# Shaping a nanobody against an ester cyclase

The target is an ester cyclase from Actinomycetes, possibly one domain of the full protein: MSGPAEAVSTRNAEVVRRYLRVFETRNVAELVAEDVLVHGATSHVRGRHHPEQAVLTPGLSNCRVQVDDFFAAADRVSVACTLTYTHDRSGKDLTMSGLKSYRLHDGRVVEFWGETDLYGMLRQAGLLPEQIPSF

The starting binder is a nanobody (VHH): EVQLVESGGGLVQPGGSLRLSCTTSTSLLEFYNMGWYRQAPGKQRELVASINGVGITNYADSMKGRFTISRDNARNTVFLEMNNLTTEDTAVYYCNAILYLFDTFLPVYWGQGTQVTVSS

Predicted structure:
């Protein structure tokens, strides 16, 4: 494997590695397209202001991202990660896994998906009901 | 499921002011990015303003200086203060709530909207 395809995937990997630090830096505009498409659980939203607000992590502090697995090919980057932070109201330290997928164009993220363990996070923070139905 | 109910719309003369309210059913409002959007007849819904759980705001360029978004987490309510209104501000105004977790997009909730009409 050589030439332009390898160079593109290498550049895309660098962009995403920088993006994973924006929870600390808050510099989304350099790395994400203005009209980015962000996929959610039940719908999608468009616009860079969405990730700009999301990376501020309101109610949480000391956010750190540990990369557990990383794959880049063509215009795609895939990341498995472990996120750690503090829940401000309870003072508890929280850990959750995340899976993220990014599509890039001209060195910027133009589309992404993200899944994180929200249920596990709420349980650790003590915000879930005492009784949860068994299956 | 989070329910959102807007209020405070109505008829106002040009140059006038209105305060919109969005009351929510969640006591976890600090985790939500709250937003106001508007849709005029024949136009697409557009962002007016948003505010995150720590109070950082974002305004559409055309709204800067005239509109102010704020939140009262204890009352589960978000406000939009609109000043110096013109007929071009006539629209249905919608409140939304987006639960963000890092860069992950989670449930989005919308209110039913409140009509704002600016006319002489």
């Amino acid at each position: 494997m050589s030439g332009p395809a390898e160079a593109v995937s290498t550049r895309n990997a660098e962009v995403v590695r920088r993006y994973l630090r924006v929870f600390e830096t808050r510099n989304v505009a350099e790395l994400v397209a203005e009209d980015v498409l962000v996929h959610g659980a039940t719908s999608h939203v468009r616009g860079r202001h969405h990730p700009e607000q999301a990376v501020l992590t309101p109610g949480l502090s000391n956010c750190r991202v540990q990369v557990d697995d990383f794959f880049a090919a063509a215009d795609r980057v895939s990341v498995a990660c472990t996120l750690t932070y503090t829940h401000d109201r309870s003072g508890k330290d929280l850990t959750m896994s995340g899976l993220k997928s990014y599509r890039l164009h001209d060195g910027r993220v133009v589309e992404f998906w993200g899944e994180t363990d929200l249920y596990g996070m709420l349980r650790q923070a003590g915000l879930l009901p005492e009784q949860i139905p068994s299956f | 499921e989070v329910q959102l109910v807007e209020s405070g719309g109505g008829l106002v003369q040009p140059g006038g002011s209105l305060r919109l309210s969005c009351t929510t059913s969640t006591s976890l409002l600090e985790f939500y990015n709250m937003g106001w959007y508007r849709q005029a007849p024949g136009k697409q819904r557009e962002l007016v303003a948003s505010i995150n759980g720590v109070g950082i705001t974002n305004y559409a360029d055309s709204m800067k200086g005239r509109f102010t978004i704020s939140r009262d987490n204890a009352r589960n309510t978000v406000f939009l203060e609109m000043n110096n209104l013109t007929t071009e501000d006539t629209a249905v105004y919608y409140c939304n709530a987006i639960l963000y977790l890092f860069d992950t997009f989670l449930p989005v909730y919308w209110g039913q909207g409140t009509q704002v009409t600016v006319s002489s």

The target site combines helical residues (including Y19, H49, H50, Q53, L118 and M121), strand residues (including V38, V45, Y85, M96, F112 and T116) and loop residues (including S43, L56, T57, P58 and L60). Numbering is sequential along each chain and follows no antibody scheme.

All structures and binding outcomes here are computed predictions, not laboratory measurements. Each design makes replacements in the best binder so far, called the reference, and is compared with it. The first reference is the starting nanobody, whose position on the target is uncertain.

## 1. V54→Y

With V54→Y in CDR2, the design ranks about level with the reference, which is kept. The tyrosine lies against target L56, T57 and P58 and hydrogen-bonds to the T57 backbone. Valine has no reliable placement for comparison, and these plausible contacts bring no clear gain.

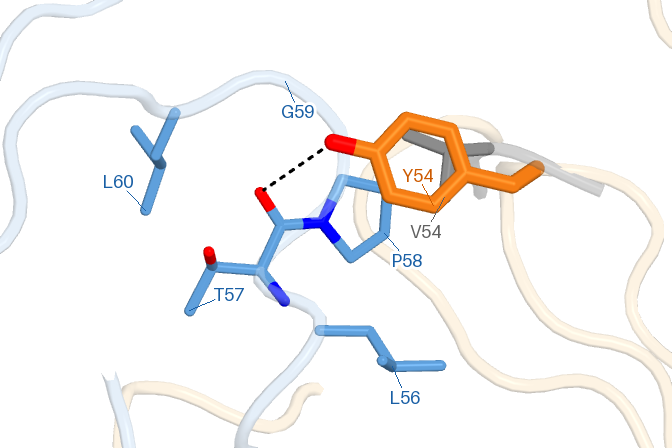
V54→Y near target L56, T57 and P58, with the old side chain gray, the new one orange and target residues blue. Dashes in these pictures mark polar contacts in a single prediction; the text goes by what most predictions agree on, which may be fewer bonds.

## 2. F105→K

The CDR3 replacement F105→K scores below the reference and is dropped. It exchanges an aromatic ring for a flexible, positively charged chain. Neither version docks convincingly, so no particular contact explains the decline.

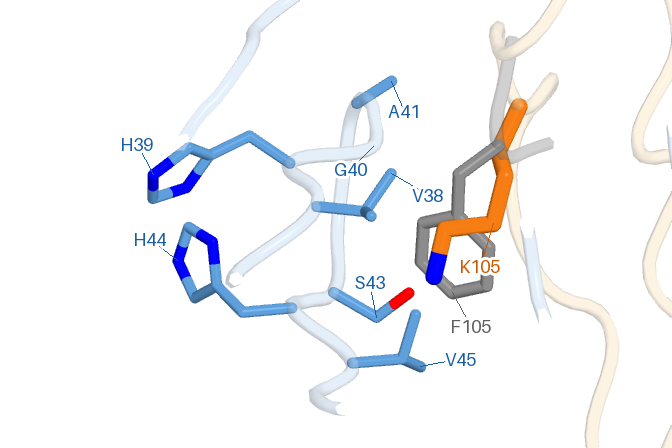
F105→K with target V38, H39, G40, S43, H44 and V45.

## 3. S50→T

Computed binding is essentially unchanged by S50→T in CDR2, so serine stays. Threonine keeps the hydroxyl and adds a methyl group, a modest change that leaves the binder's placement unresolved.

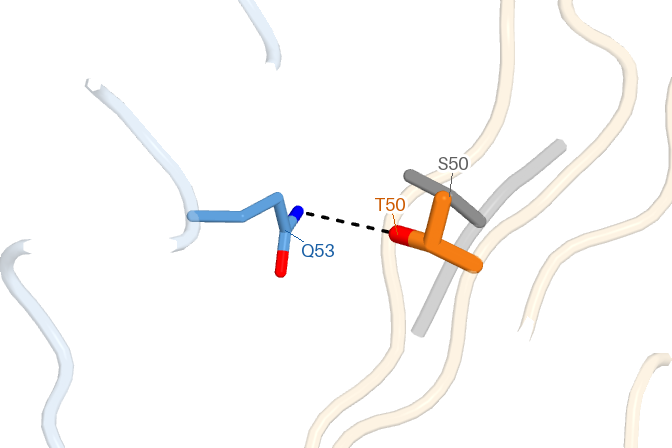
S50→T beside target Q53.

## 4. F102→R/F105→Y

Together, F102→R/F105→Y underperform in silico and are discarded. Both make CDR3 more polar, one by adding a charge and the other a hydroxyl. Losing hydrophobic character may matter, but without a dependable pose or separate tests, neither replacement can be blamed.

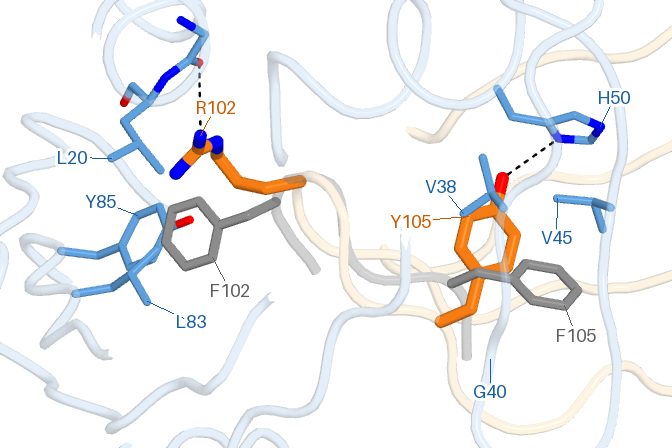
F102→R/F105→Y with target Y19, V38, V45, H50, L83 and Y85.

## 5. F31→N

In CDR1, F31→N leaves the ranking much as it was and is not adopted. The small amide only grazes target P58. Since removing a whole ring costs nothing evident, this position probably contributes little at this stage.

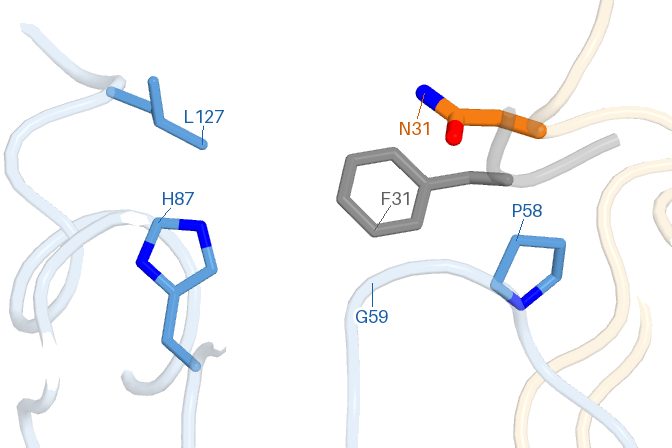
F31→N near target P58, G59, H87 and L127.

## 6. G53→E/F102→H

The design carrying G53→E/F102→H ranks lower, and the reference stands. Glutamate brings charge and reduced backbone freedom to CDR2, while histidine puts a smaller, more polar ring in CDR3. Docking remains uncertain and the two effects cannot be separated, although this is again a loss involving a polar residue at binder position 102.

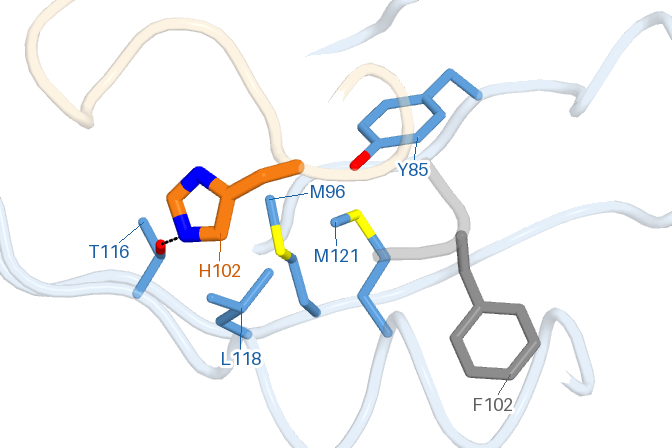
F102→H near target Y85, M96, T116, L118 and M121, with the old binder laid onto the new pose.

## 7. F105→I

F105→I scores on a par with the reference and is not carried forward. The branched CDR3 side chain rests against target V38 and H50. Unlike lysine, isoleucine is tolerated here, suggesting that nonpolar character matters more than an aromatic ring.

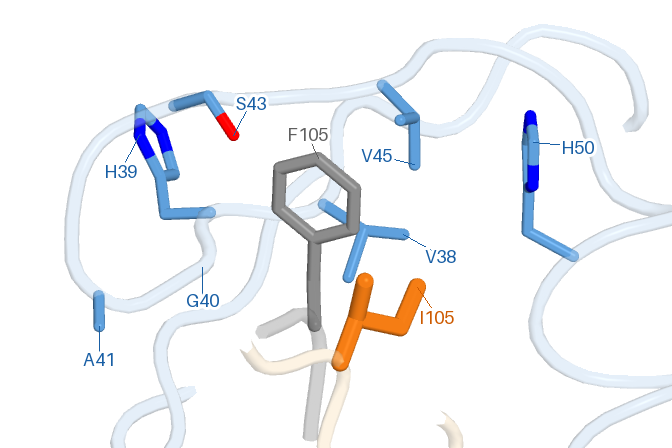
F105→I with target V38, H39, G40, V45 and H50.

## 8. E30→P/L101→N

Computed binding goes down with E30→P/L101→N, and both are set aside. Proline removes a charge and constrains the CDR1 backbone, while asparagine makes a hydrophobic CDR3 position polar. Either could be responsible, and there are no trustworthy contacts to decide between them.

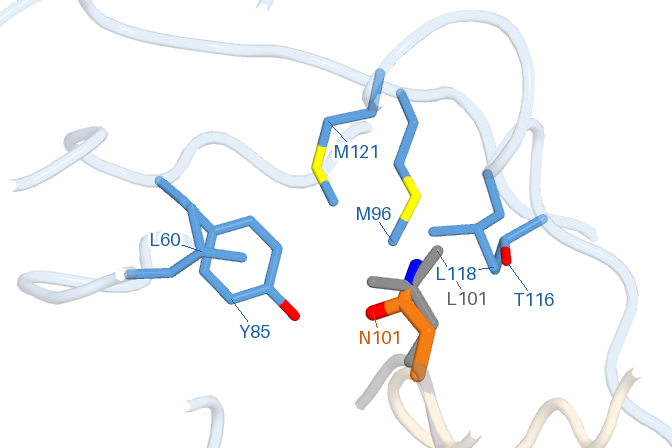
L101→N with target L60, Y85, M96, T116, L118 and M121.

## 9. N52→L

N52→L in CDR2 ranks worse, so asparagine remains. Leucine is similar in size but has no hydrogen-bonding side chain. With the binder poorly located in both models, the cause is unclear.

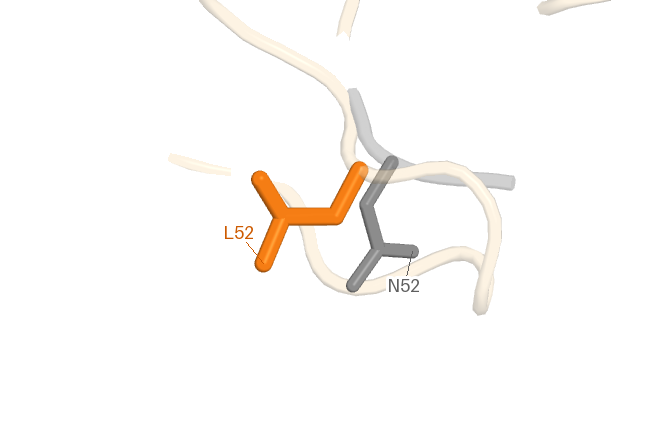
N52→L with the old binder laid onto the new pose and no target residue close enough to draw.

## 10. N58→Y

N58→Y in CDR2 outperforms the reference in silico and takes its place. Where asparagine had no settled position, tyrosine sits against target H49. A broad aromatic ring is a natural partner for a histidine ring, and this contact may help fix the nanobody's orientation.

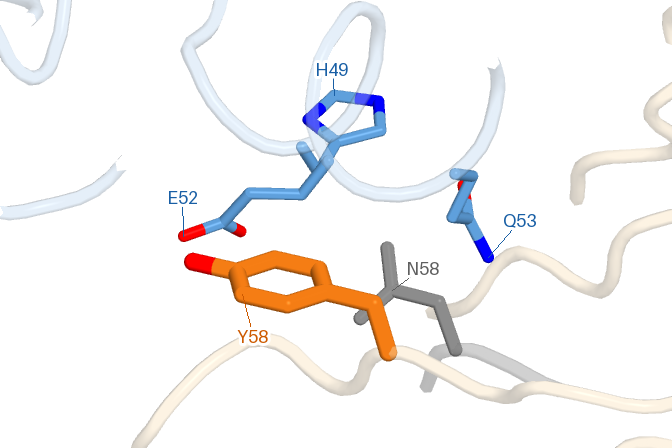
N58→Y with target H49, E52 and Q53.

## 11. F105→L

Made in the binder that now carries Y58, F105→L ranks higher and becomes the reference. Phenylalanine contacts target H39, G40, S43, H44 and V45; leucine keeps these and adds V38.

The rest of CDR3 adjusts too. Binder Y100 gains contact with target V38 and F112 but loses its hydrogen bond to H50. Binder F102 reaches target L118, while binder L101 leaves L118 and M121. A compact nonpolar side chain may let the loop fit better. The earlier isoleucine only tied, which could reflect its different branching or the absence of Y58.

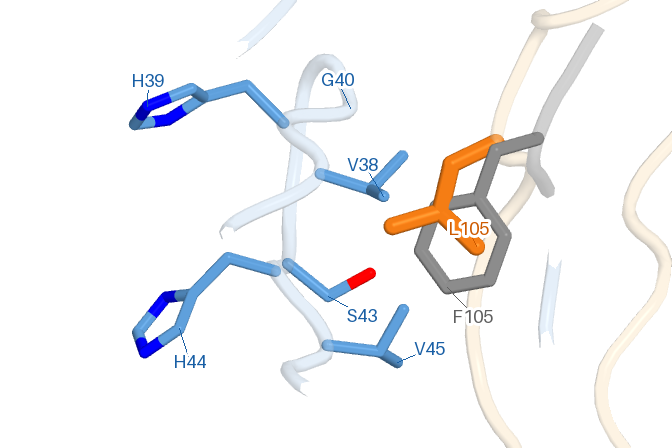
F105→L with target V38, H39, G40, S43, H44 and V45.

## 12. L101→F/F102→L

Swapping two CDR3 neighbours, L101→F/F102→L, leaves computed binding about the same, and the reference holds. Binder L101 only brushes target T57 and T116, whereas F101 fits against T57, L60, L118 and M121. At binder position 102, leucine retains target L60, Y85, M96, T116 and L118, loses M121, and uses its backbone to hydrogen-bond to T116.

Binder T104 gains contact with target L118 but loses a hydrogen bond to the G114 backbone, and binder D103 loses one to target Y102. The gains and losses may simply cancel.

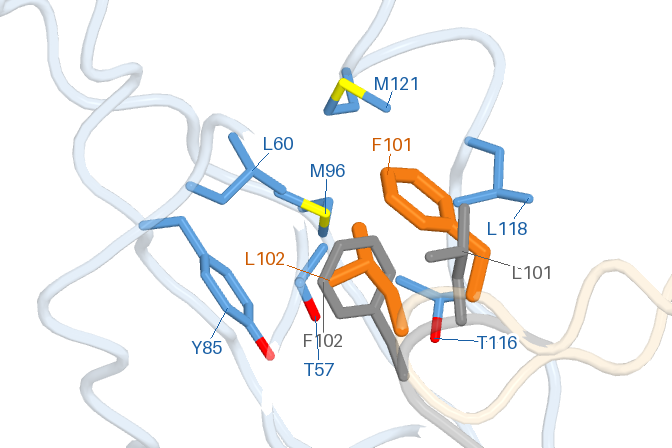
L101→F/F102→L with target T57, L60, Y85, M96, L118 and M121.

## 13. N33→Q/L101→F

The pair N33→Q/L101→F scores above the reference and is carried forward. In CDR1, asparagine scarcely reaches target H50 and Q53. Glutamine, one carbon longer, hydrogen-bonds to both the backbone and side chain of H50 and lies against Q53.

In CDR3, F101 exchanges leucine's marginal contacts for a largely hydrophobic patch of target T57, L60, M96, L118 and M121. Binder F102 gives up target L60 and L118, gains L83, and forms a hydrogen bond from its backbone to target K100. Binder T104 also meets target G114. Both replacements look chemically well matched, but neither is tested alone, so the credit belongs to the pair.

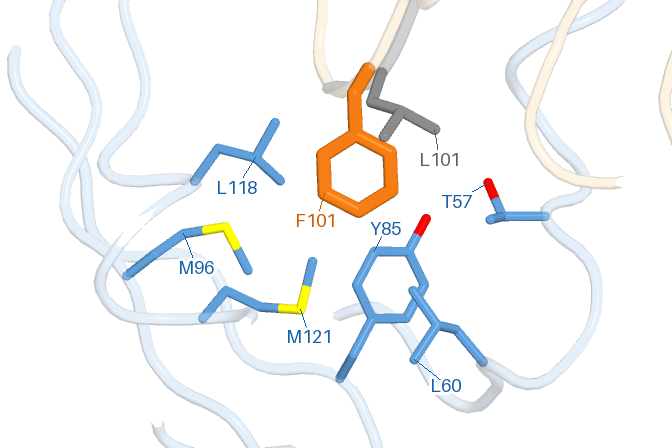
L101→F with target T57, L60, Y85, M96, L118 and M121.

## 14. Q33→M/Y58→I

With Q33→M/Y58→I, computed binding goes down sharply, and the reference is retained. Methionine still touches target H50 and Q53 but loses glutamine's hydrogen bonds to H50. Isoleucine keeps contact with target H49 and adds Q53, though it offers no flat ring.

Elsewhere, binder V54, D103 and T104 lose contact with target L56, Y19 and G114, respectively. The disturbance extends beyond the replaced residues and cannot be assigned to just one of them.

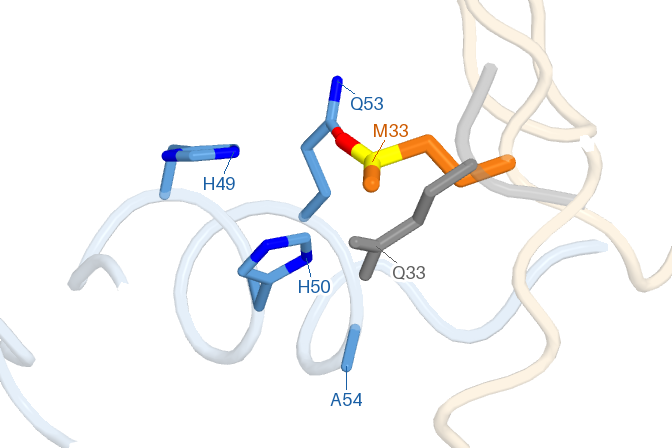
Q33→M with target H49, H50, Q53 and A54.

## 15. N52→P

N52→P ranks alongside the reference and is not adopted. Asparagine rests against target Q53 and hydrogen-bonds to its backbone; proline preserves the contact without the bond. That bond therefore seems dispensable here, so lost hydrogen bonding alone is a doubtful explanation for the earlier leucine result. Shape or the different reference may matter.

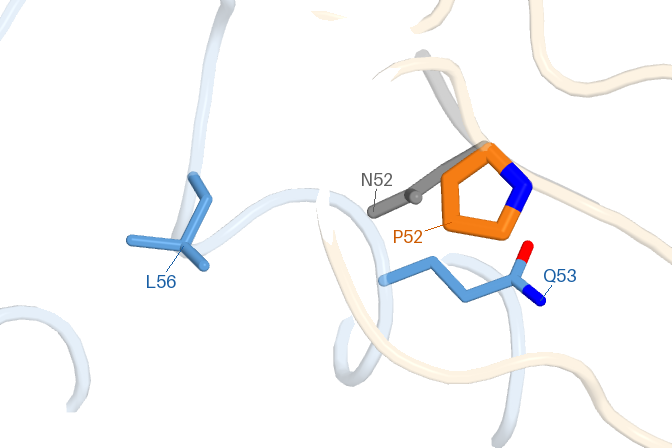
N52→P with target Q53 and L56.

## 16. Q33→T/Y58→I

Q33→T/Y58→I ranks far below the reference and is discarded. Threonine is polar but short, making no hydrogen bonds to target H50 and only skimming Q53. Isoleucine again contacts target H49 and Q53. Binder L105 gains contact with target S43, and the backbone of binder V108 hydrogen-bonds to it, without rescuing the design.

Both designs containing I58 also lack Q33, so their large losses could stem from the missing ring, the missing hydrogen bonds, or both.

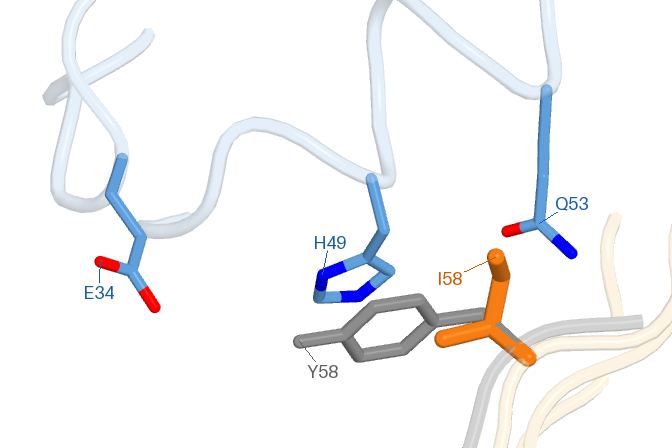
Y58→I with target E34, H49 and Q53.

## What this target wants from a binder

The best design is design 13, which carries N33→Q/N58→Y/L101→F/F105→L: EVQLVESGGGLVQPGGSLRLSCTTSTSLLEFYQMGWYRQAPGKQRELVASINGVGITYYADSMKGRFTISRDNARNTVFLEMNNLTTEDTAVYYCNAILYFFDTLLPVYWGQGTQVTVSS

It ranks far better than the start, although its predicted interface is only moderately confident.

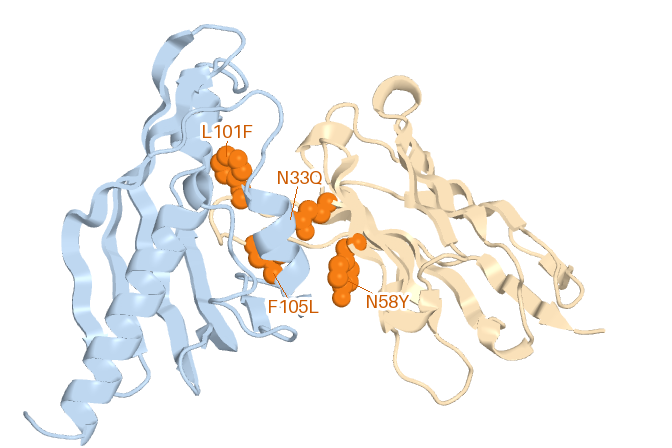
The final complex, with the target pale blue, the binder pale orange and side chains that differ from the start as orange spheres.

The predictions favor a largely hydrophobic CDR3. Binder F101 covers target L60, M96, L118 and M121, while binder F102 lies among target F23, C63, L83, Y85 and M96. At binder position 105, leucine is favored against target V38 and V45. Binder Y100 adds contact with target V38, H50 and F112, and binder D103 and T104 hydrogen-bond to target Y19/Y102 and T116, respectively, though these three positions are never varied.

Around target H49, H50 and Q53, the predictions favor an aromatic ring at binder position 58 and a long, hydrogen-bonding amide at 33. Binder S50, N52 and the I56 backbone supply hydrogen bonds to target Q53. Binder positions 31, 50 and 54 each tolerate the one alternative tried, as 52 tolerates proline.

The predictions argue against lysine at binder position 105, leucine at 52 and, above all, giving up Q33 and Y58 together. Polar residues at 101 and 102 also look unfavorable, though they appear only in paired replacements with uncertain poses.